# Nanobody variants against a DUF4279 domain

The target is a DUF4279 domain-containing protein from Burkholderiales. The nanobody sits on a surface of β-strands and neighbouring loops, with a short stretch of helix at its edge.

Target sequence: MQERRDVYAYFWVEGYFVSHADISARLGLTPSSTRSLGEQGRYGAPARANGWELLSPLARGEGLLQDYLDSLLDLLESRAAAVRELASDYSAGINCVGYYHGANPGLHLSRRLIARLAALNLPVDFDLYNYGHDRTA

Starting nanobody: EVQLVESGGGLVQPGGSLRLSCAASGFTFSDYFMSWVRQAPGKGLEWIGNINDLGSTKYNPSLKSLVTISRDNSKNTLYLQMNSLRAEDTATYYCAILGRGPRGNNYWGQGTTVTVSS

Modelled complex:
Amino acid sequence: MQERRDVYAYFWVEGYFVSHADISARLGLTPSSTRSLGEQGRYGAPARANGWELLSPLARGEGLLQDYLDSLLDLLESRAAAVRELASDYSAGINCVGYYHGANPGLHLSRRLIARLAALNLPVDFDLYNYGHDRTA
Amino acid sequence: EVQLVESGGGLVQPGGSLRLSCAASGFTFSDYFMSWVRQAPGKGLEWIGNINDLGSTKYNPSLKSLVTISRDNSKNTLYLQMNSLRAEDTATYYCAILGRGPRGNNYWGQGTTVTVSS
Repeated sequence: MQERRDVYAYFWVEGYFVSHADISARLGLTPSSTRSLGEQGRYGAPARANGWELLSPLARGEGLLQDYLDSLLDLLESRAAAVRELASDYSAGINCVGYYHGANPGLHLSRRLIARLAALNLPVDFDLYNYGHDRTA
Repeated sequence: EVQLVESGGGLVQPGGSLRLSCAASGFTFSDYFMSWVRQAPGKGLEWIGNINDLGSTKYNPSLKSLVTISRDNSKNTLYLQMNSLRAEDTATYYCAILGRGPRGNNYWGQGTTVTVSS
């Protein structure tokens, strides 16, 4: 039996009328993906708003959620004024995703990490899934 | 269950005004940014504007002088006031939760239809 994790995090901005390029220019960052209002998704209804997403610089893999958050925050804090303005003007936040096999991993957010998120005016969502112990060969 | 239900649509003469409502239930309405969008017959979706959790609004520049978005968190209701209506404003009007909605899902209302005709 092997404990495993597959983790990533991303910053998102949604609900703007301006172009995706305008969001990129305000932040000085290149998005990992964008979507346009009305764009048909693979599995359902069209996108209800323009969206802009940027993956954490820490690559998807076996890191701890807090490491993905720290890496993303290091990047966003160099653009803090723009991030706070976008989070007030539209809708913005961070989403953390984790897939786990094994014991429940727990999550620790230090006081410093919590303060960094609050200073940027960002909510955080956690989409965490534990499938239990894996039956590997 | 999360629900968004638009109402207040109908037939209105050119130059008239109309107030649309979006009744929200099944989630903490005051925590979420909300949006109005519309779709004219045979056309794509058009963003009207959004309102943040503190009541601050942003509008599509082409509609800014014609619309006002407001919210009443005590009634879990989002509003769209439209003035000086023209035939081109004929559309189905939808409210939506912006960003990641409750449980990470996308939520739309079923829409209310406004027809502007003399």

All structures and outcomes here are computed, not measured. Numbering is sequential along each chain and follows no antibody scheme.

At the start, the binder's CDR3 lies against target Glu14, Gly15, Arg48 and Ser91 and reaches across the strands to Asp125 and Asp127. CDR1 and CDR2 meet the target's Ser88 to Ser91 segment, while the framework covers target Phe17 and Leu37. Each round mutates the incumbent, the best binder so far, and is judged against it.

## Round 1: Asn106→Trp

Our calculations indicate that Asn106→Trp, in CDR3, is about neutral toward complex formation. The asparagine hydrogen-bonds to target Arg48, and the indole rests against that same residue instead. One contact plausibly compensates for the other, and the starting design stays.

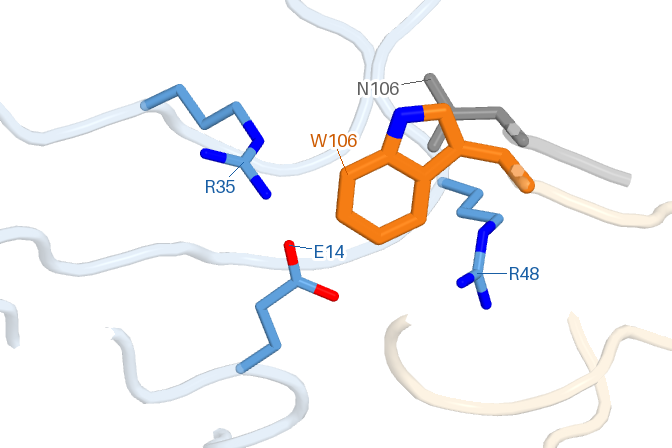
Asn106→Trp, with the old side chain gray, the new one orange, and target Glu14, Arg35 and Arg48 blue. Each close-up shows one of several predicted models, with close polar atoms joined by dashes; some don't hold up in repeat predictions, and the text doesn't count them.

## Round 2: Leu98→Gly

Per the model, Leu98→Gly in CDR3 probably impairs recognition severely. The leucine lies against target Gly15 and Ser91, whereas the glycine variant cannot be placed reliably. Removing the side chain likely empties that space and loosens the loop. Leu98 stays.

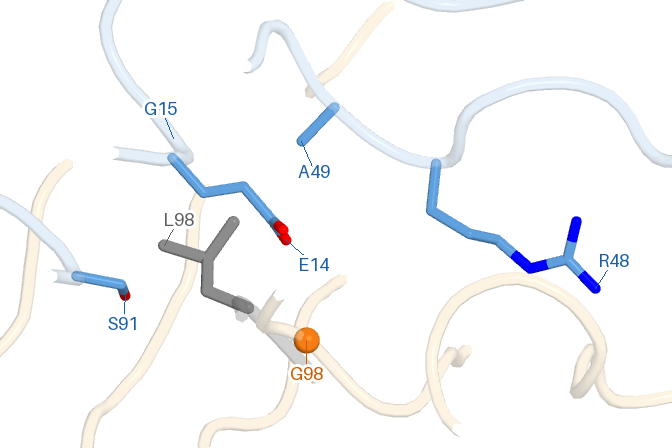
Leu98→Gly beside target Glu14, Gly15 and Ser91.

## Round 3: Phe33→His, Ile97→Arg, Asn106→His

Relative to the incumbent, Phe33→His in CDR1 with Ile97→Arg and Asn106→His in CDR3 leaves the predicted association much the same. Phe33 packs against target Tyr90 and Ser91; histidine keeps the Ser91 contact and hydrogen-bonds to the Tyr90 backbone. Arg97 loses the backbone hydrogen bond to target Arg48 and finds no lasting partner. His106 gives up its predecessor's hydrogen bond and only grazes target Pro46, Ala47 and Arg48. Gains and losses may cancel, and none of these mutations is kept.

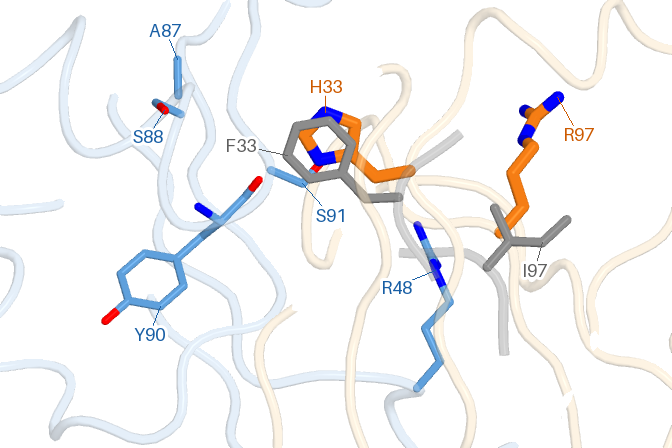
Phe33→His and Ile97→Arg with target Arg48, Tyr90 and Ser91.

## Round 4: Arg100→Gln

Arg100→Gln, in CDR3, improves predicted affinity. The arginine hydrogen-bonds to target Tyr10, lies against Trp12, Asn95 and Asp125, and forms a salt bridge with Asp127. Glutamine merely brushes target Arg48 and Asp125, so the contacts do not explain the gain. The Gln100 variant becomes the incumbent.

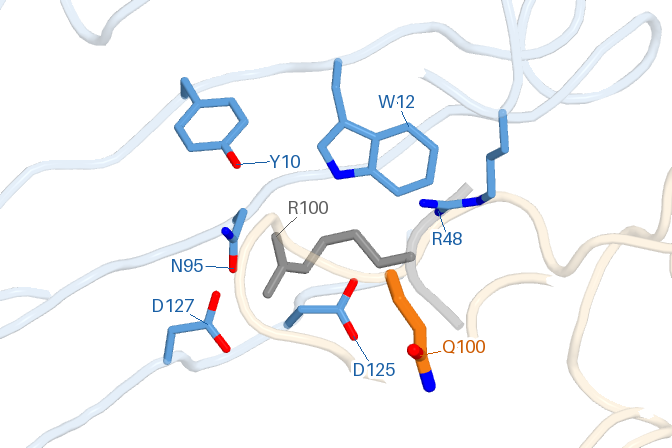
Arg100→Gln among target Tyr10, Trp12, Arg48, Asn95, Asp125 and Asp127.

## Round 5: Leu98→Asp

The calculations indicate that Leu98→Asp strongly disfavors complex formation. In this incumbent the leucine touches target Glu14 as well as Gly15 and Ser91; with aspartate, no dependable arrangement emerges. A carboxylate is costly to bury and may also be repelled by target Glu14. The mutation is dropped.

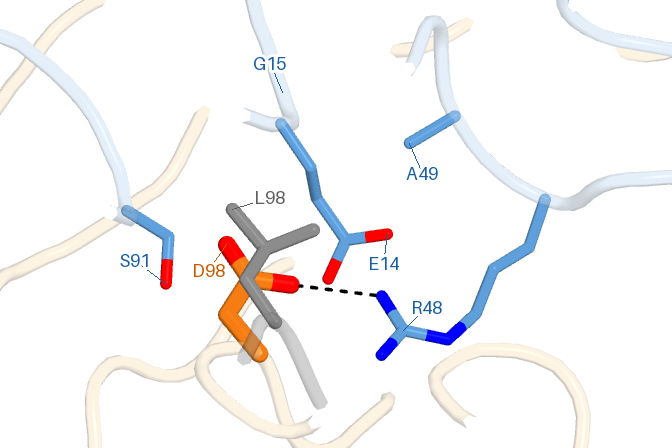
Leu98→Asp near target Glu14, Gly15 and Ser91.

## Round 6: Gly99→Glu

In the model, Gly99→Glu in CDR3 probably does great harm to recognition. The glycine backbone hydrogen-bonds to target Glu14, but the mutant's position on the target is uncertain. A side chain may crowd this close approach, and an acidic one could add repulsion. Gly99 stays.

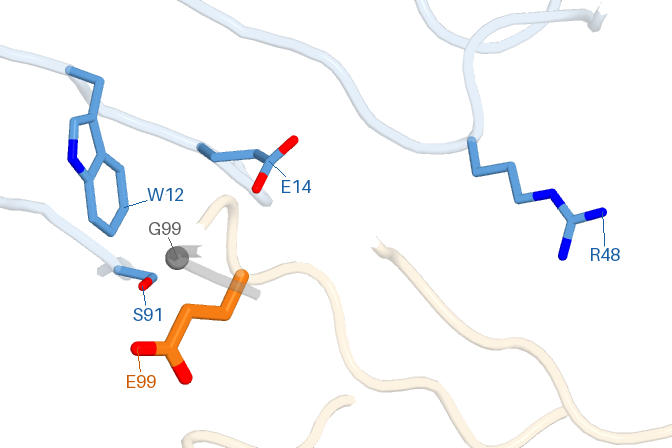
Gly99→Glu with target Trp12, Glu14, Arg48 and Ser91.

## Round 7: Tyr107→Ser

Compared with the incumbent, Tyr107→Ser at the end of CDR3 strengthens the predicted association. The tyrosine hardly reaches target Arg48, while serine both packs against it and hydrogen-bonds to it. Removing the ring may let the arginine settle closer. Ser107 is carried forward alongside Gln100.

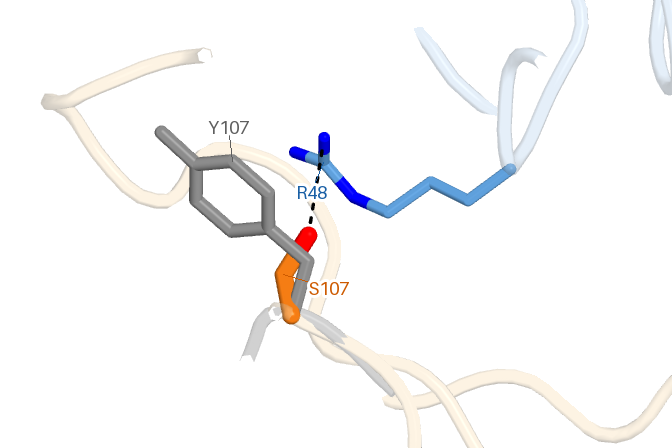
Tyr107→Ser beside target Arg48.

## Round 8: Ser107→Phe

Ser107→Phe weakens computed affinity. The hydrogen bond to target Arg48 disappears, and the packing fades to the glancing contact seen with tyrosine. Both aromatics behave alike, which suggests that a rigid ring fits poorly here. Ser107 is retained.

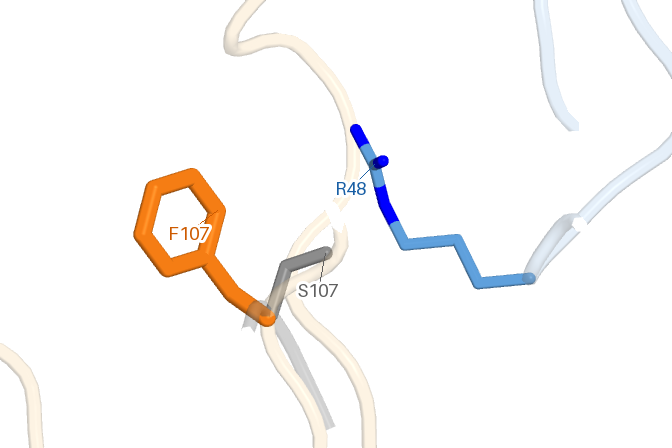
Ser107→Phe beside target Arg48.

## Round 9: Leu98→Met, Arg103→Phe, Ser107→Tyr

By our calculations, Leu98→Met, Arg103→Phe and Ser107→Tyr, all in CDR3, together strongly disfavor complex formation. Beforehand, Leu98 rests on target Glu14, Gly15 and Ser91, Ser107 engages target Arg48, and Arg103 has no stable partner. The mutant complex is too uncertain to assign contacts. Tyrosine has already ranked below serine at 107 and probably contributes, but the shares of the other mutations cannot be separated. The incumbent stands.

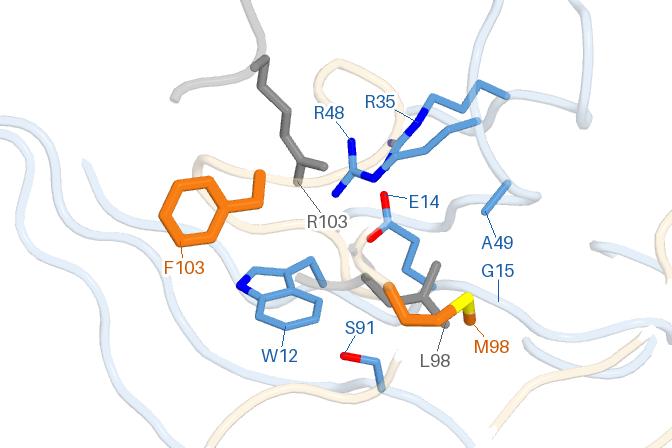
Leu98→Met and Arg103→Phe, laid onto the earlier design's pose, with target Trp12, Glu14, Gly15, Arg48 and Ser91.

## Round 10: Gln100→Arg, Pro102→Arg, Arg103→His

Per the model, combining Gln100→Arg, Pro102→Arg and Arg103→His in CDR3 probably enhances recognition. None of these positions holds a steady contact in the incumbent. Now Arg102 forms a salt bridge with target Glu53, on a strand. Arg100 skims target Glu14, Arg48 and Asp125, without regaining its original network, and His103 skims target Asn95, Asp125 and Asp127.

The new charge pair is an attractive explanation, and losing proline may also free the loop to rearrange, but no variant isolates Pro102→Arg. All three mutations are carried forward.

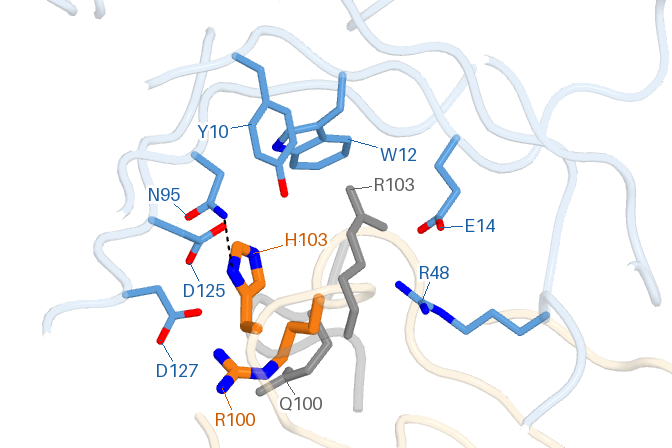
Gln100→Arg and Arg103→His with target Glu14, Arg48, Asn95, Asp125 and Asp127.

## Round 11: Tyr32→Trp, Arg100→Lys, Ser107→Lys

Against the new incumbent, Tyr32→Trp in CDR1 with Arg100→Lys and Ser107→Lys scarcely alters the modelled association. Either ring at 32 just grazes target Asp125. Lys100 replaces arginine's light contacts with packing on target Trp12 and Glu14 and salt bridges to Glu14 and Glu53. Lys107 trades packing on target Arg48 for a backbone hydrogen bond. Nearby, binder Leu98 leaves target Glu14 and gains a backbone hydrogen bond to Ser91.

The salt bridges may only repay the cost of stripping water from the charges, or be offset by the other changes. Nothing is kept.

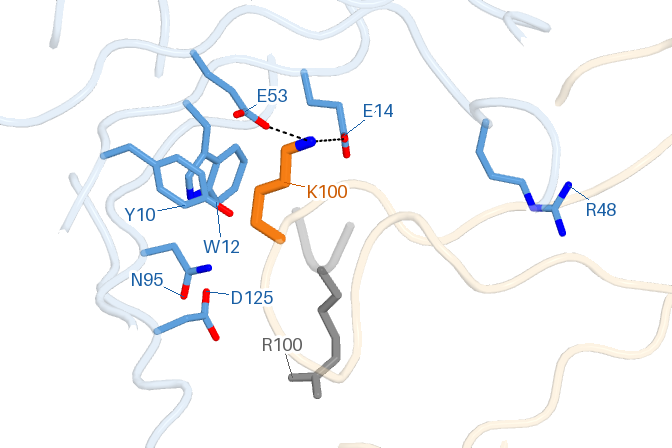
Arg100→Lys with target Trp12, Glu14 and Glu53.

## Round 12: Lys58→Glu, Leu98→Ile, Gly104→Glu

Lys58→Glu in CDR2, with Leu98→Ile and Gly104→Glu in CDR3, lowers expected affinity. Lys58 lies against target Asp89 in the helix, whereas glutamate makes only faint contact with Asp89 and Tyr90. Ile98 keeps target Glu14 and Ser91 but loses Gly15. Glu104 reaches target Tyr129, where glycine had no lasting contact. An acid facing Asp89 and the altered branching at 98 are both plausible costs, though neither is tested alone. The set is dropped.

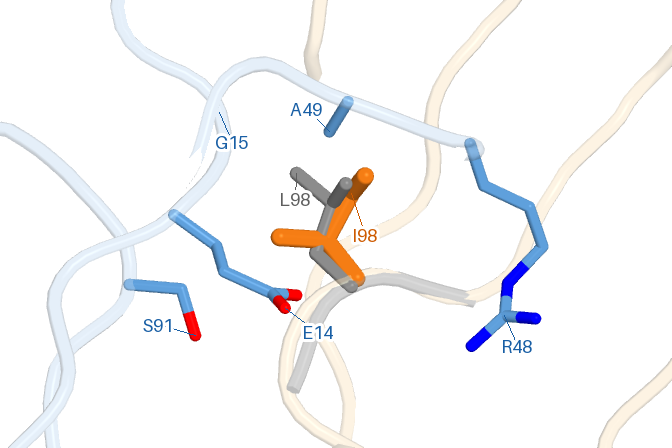
Leu98→Ile near target Glu14, Gly15 and Ser91.

## Round 13: Gly101→Gln, His103→Thr, Ser107→Gln

Our calculations find the CDR3 set Gly101→Gln, His103→Thr and Ser107→Gln roughly neutral toward complex formation. Position 101, previously unengaged, now lies on target Trp12 and Asn95. Thr103 loses histidine's light contacts, and packing on target Arg48 dwindles with Gln107, although binder Arg100 gains a backbone hydrogen bond to that residue. Contact seems to be redistributed with no net benefit, and the incumbent stays.

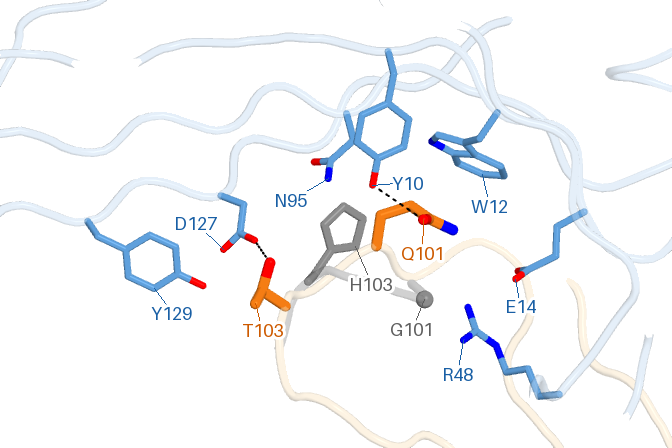
Gly101→Gln and His103→Thr with target Trp12, Asn95 and Asp127.

## Round 14: Ala96→Glu, Leu98→Asn, Ser107→Glu

According to the model, Ala96→Glu, Leu98→Asn and Ser107→Glu in CDR3 probably impair recognition severely. Glu96 touches target Arg48 as alanine does, but brings its charge close to target Glu14. Of leucine's partners, Asn98 retains only target Ser91, and Glu107 swaps packing on target Arg48 for a backbone hydrogen bond. Binder His103 gains a hydrogen bond to target Asp125, while Asn50 in CDR2 loses its bond to the target's Gly15 backbone. Repulsion and lost packing could both contribute, and the set is discarded.

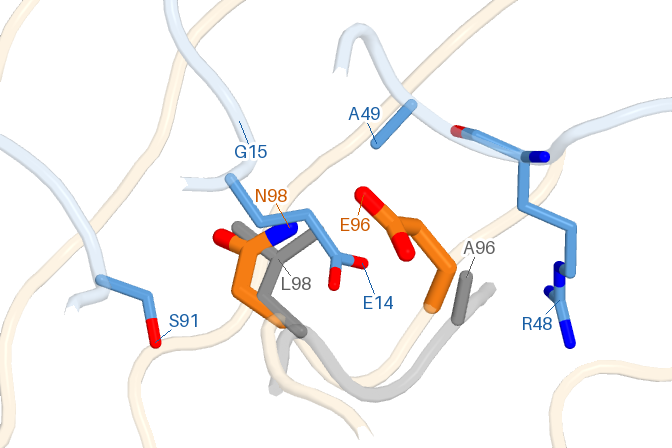
Leu98→Asn and Ala96→Glu with target Glu14, Gly15, Arg48 and Ser91.

## Round 15: Ile97→Glu

Relative to the incumbent, Ile97→Glu leaves the predicted association about where it is. A salt bridge to target Arg48 replaces the backbone hydrogen bond, but binder Ser107 stops packing on that arginine. This looks like an even trade, and Ile97 stays.

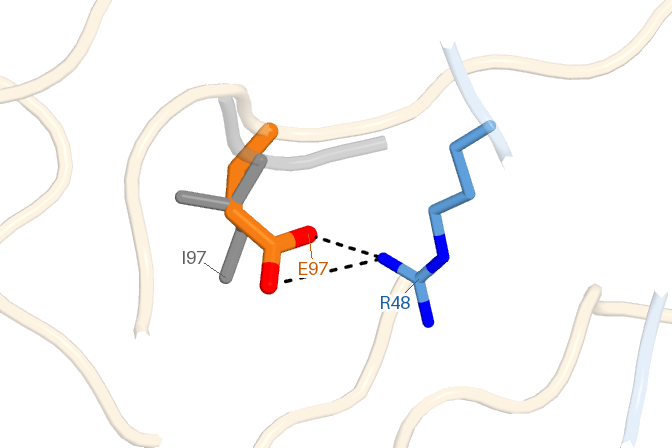
Ile97→Glu beside target Arg48.

## Round 16: His103→Phe

With His103→Phe, computed affinity is essentially unchanged. Histidine only brushes target Asn95, Asp125 and Asp127, and phenylalanine makes no persistent contact, so those touches appear to be worth little. His103 remains.

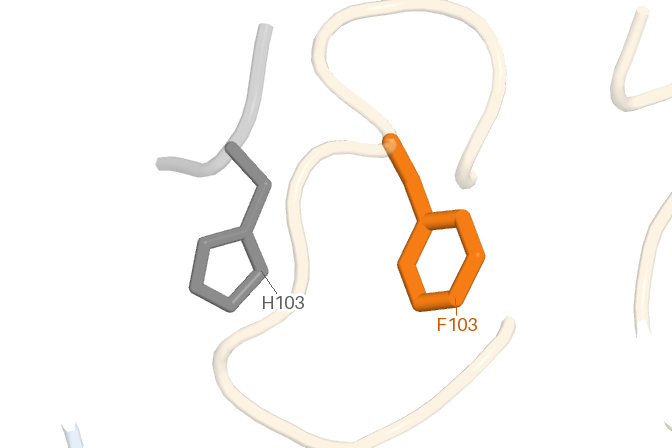
His103→Phe, with the old binder laid onto the new pose and no target residue close enough to draw.

## Round 17: Leu98→Glu

The calculations indicate that Leu98→Glu heavily disfavors complex formation. Glutamate keeps target Ser91 but no longer packs on Glu14 or Gly15. The disturbance spreads: binder Asn50 loses its hydrogen bond to target Gly15, and Ser107 its packing on target Arg48. New contacts, binder Trp47 on target Gly15 and a salt bridge from binder Arg100 to target Glu14, do not compensate. As with aspartate, the likely problem is an acid in a packed spot beside another acid. Leu98 stays.

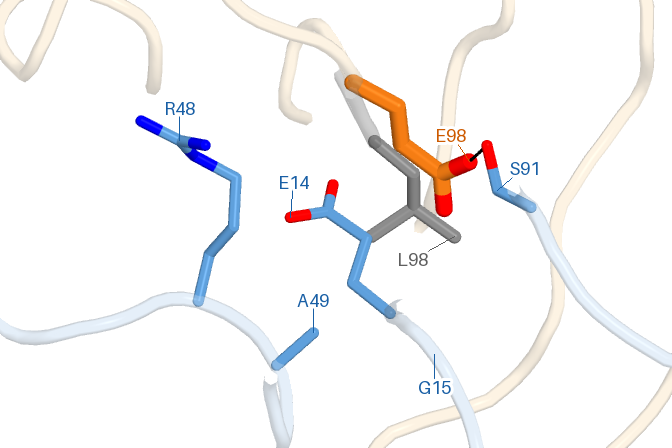
Leu98→Glu near target Glu14, Gly15, Arg48 and Ser91.

## Round 18: His103→Gly

Per the model, His103→Gly probably leaves recognition intact. Of histidine's faint contacts, only the one with target Asp127 survives. Since both phenylalanine and glycine are tolerated, this side chain seems to contribute little. The incumbent is unchanged.

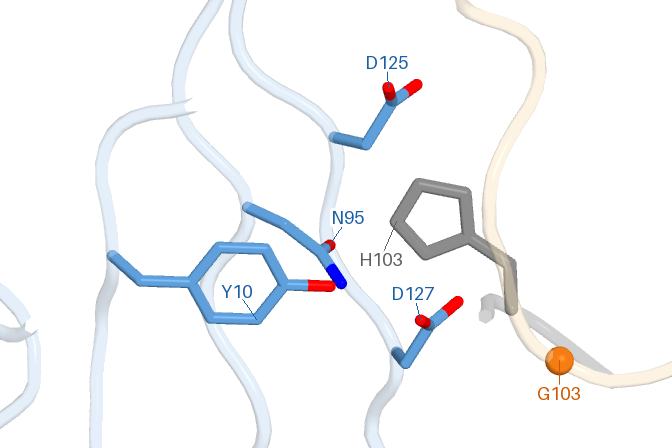
His103→Gly with target Tyr10, Asn95, Asp125 and Asp127.

## The resulting design

The best design overall comes from round 10: EVQLVESGGGLVQPGGSLRLSCAASGFTFSDYFMSWVRQAPGKGLEWIGNINDLGSTKYNPSLKSLVTISRDNSKNTLYLQMNSLRAEDTATYYCAILGRGRHGNNSWGQGTTVTVSS

It differs from the start by Pro102→Arg, Arg103→His and Tyr107→Ser, with position 100 back at arginine. It ranks far above the start in the predictions, and its interface is modelled with confidence.

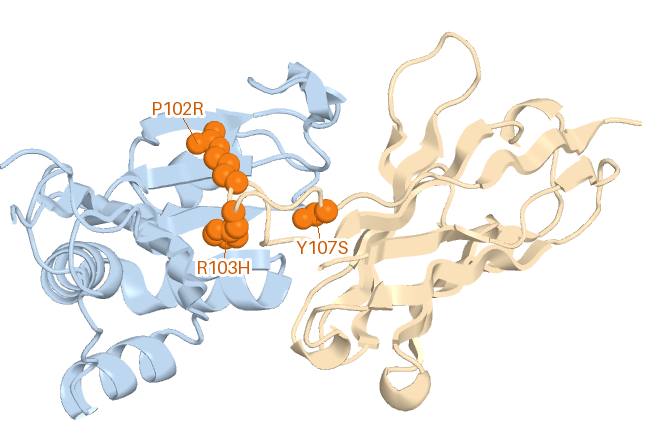
The whole final complex, target pale blue and binder pale orange, with the side chains that differ from the start as orange spheres.

## What this target wants from a binder

Most clearly, the predictions favor keeping binder Leu98 against target Glu14, Gly15 and Ser91, followed by Gly99 with its backbone bonded to target Glu14. Every variant lacking that leucine ranks lower, although methionine, isoleucine and asparagine appear only alongside other mutations.

Target Arg48 is held by binder Ala96, the Ile97 backbone, Ser107 and Trp108. Serine is preferred to aromatics at 107, while flexible lysine and glutamine are tolerated in combinations. Arg102 facing target Glu53 is favored as part of a joint change, and position 103 is permissive.

The rest of the interface is little tested. Binder Phe33 covers target Tyr90 and Ser91, binder Asn50 bonds to target Gly15, and binder Lys58 meets target Asp89. In the framework, hydrophobic Val37 and Leu45 rest on target Leu37, and Trp47 on target Phe17.

The predictions argue against glycine or an acid at 98, glutamate at 99 and an aromatic ring at 107, and less certainly against acids at 58 and 96. They favor preserving the packed core of CDR3 over simply adding salt bridges, which can appear with no overall gain.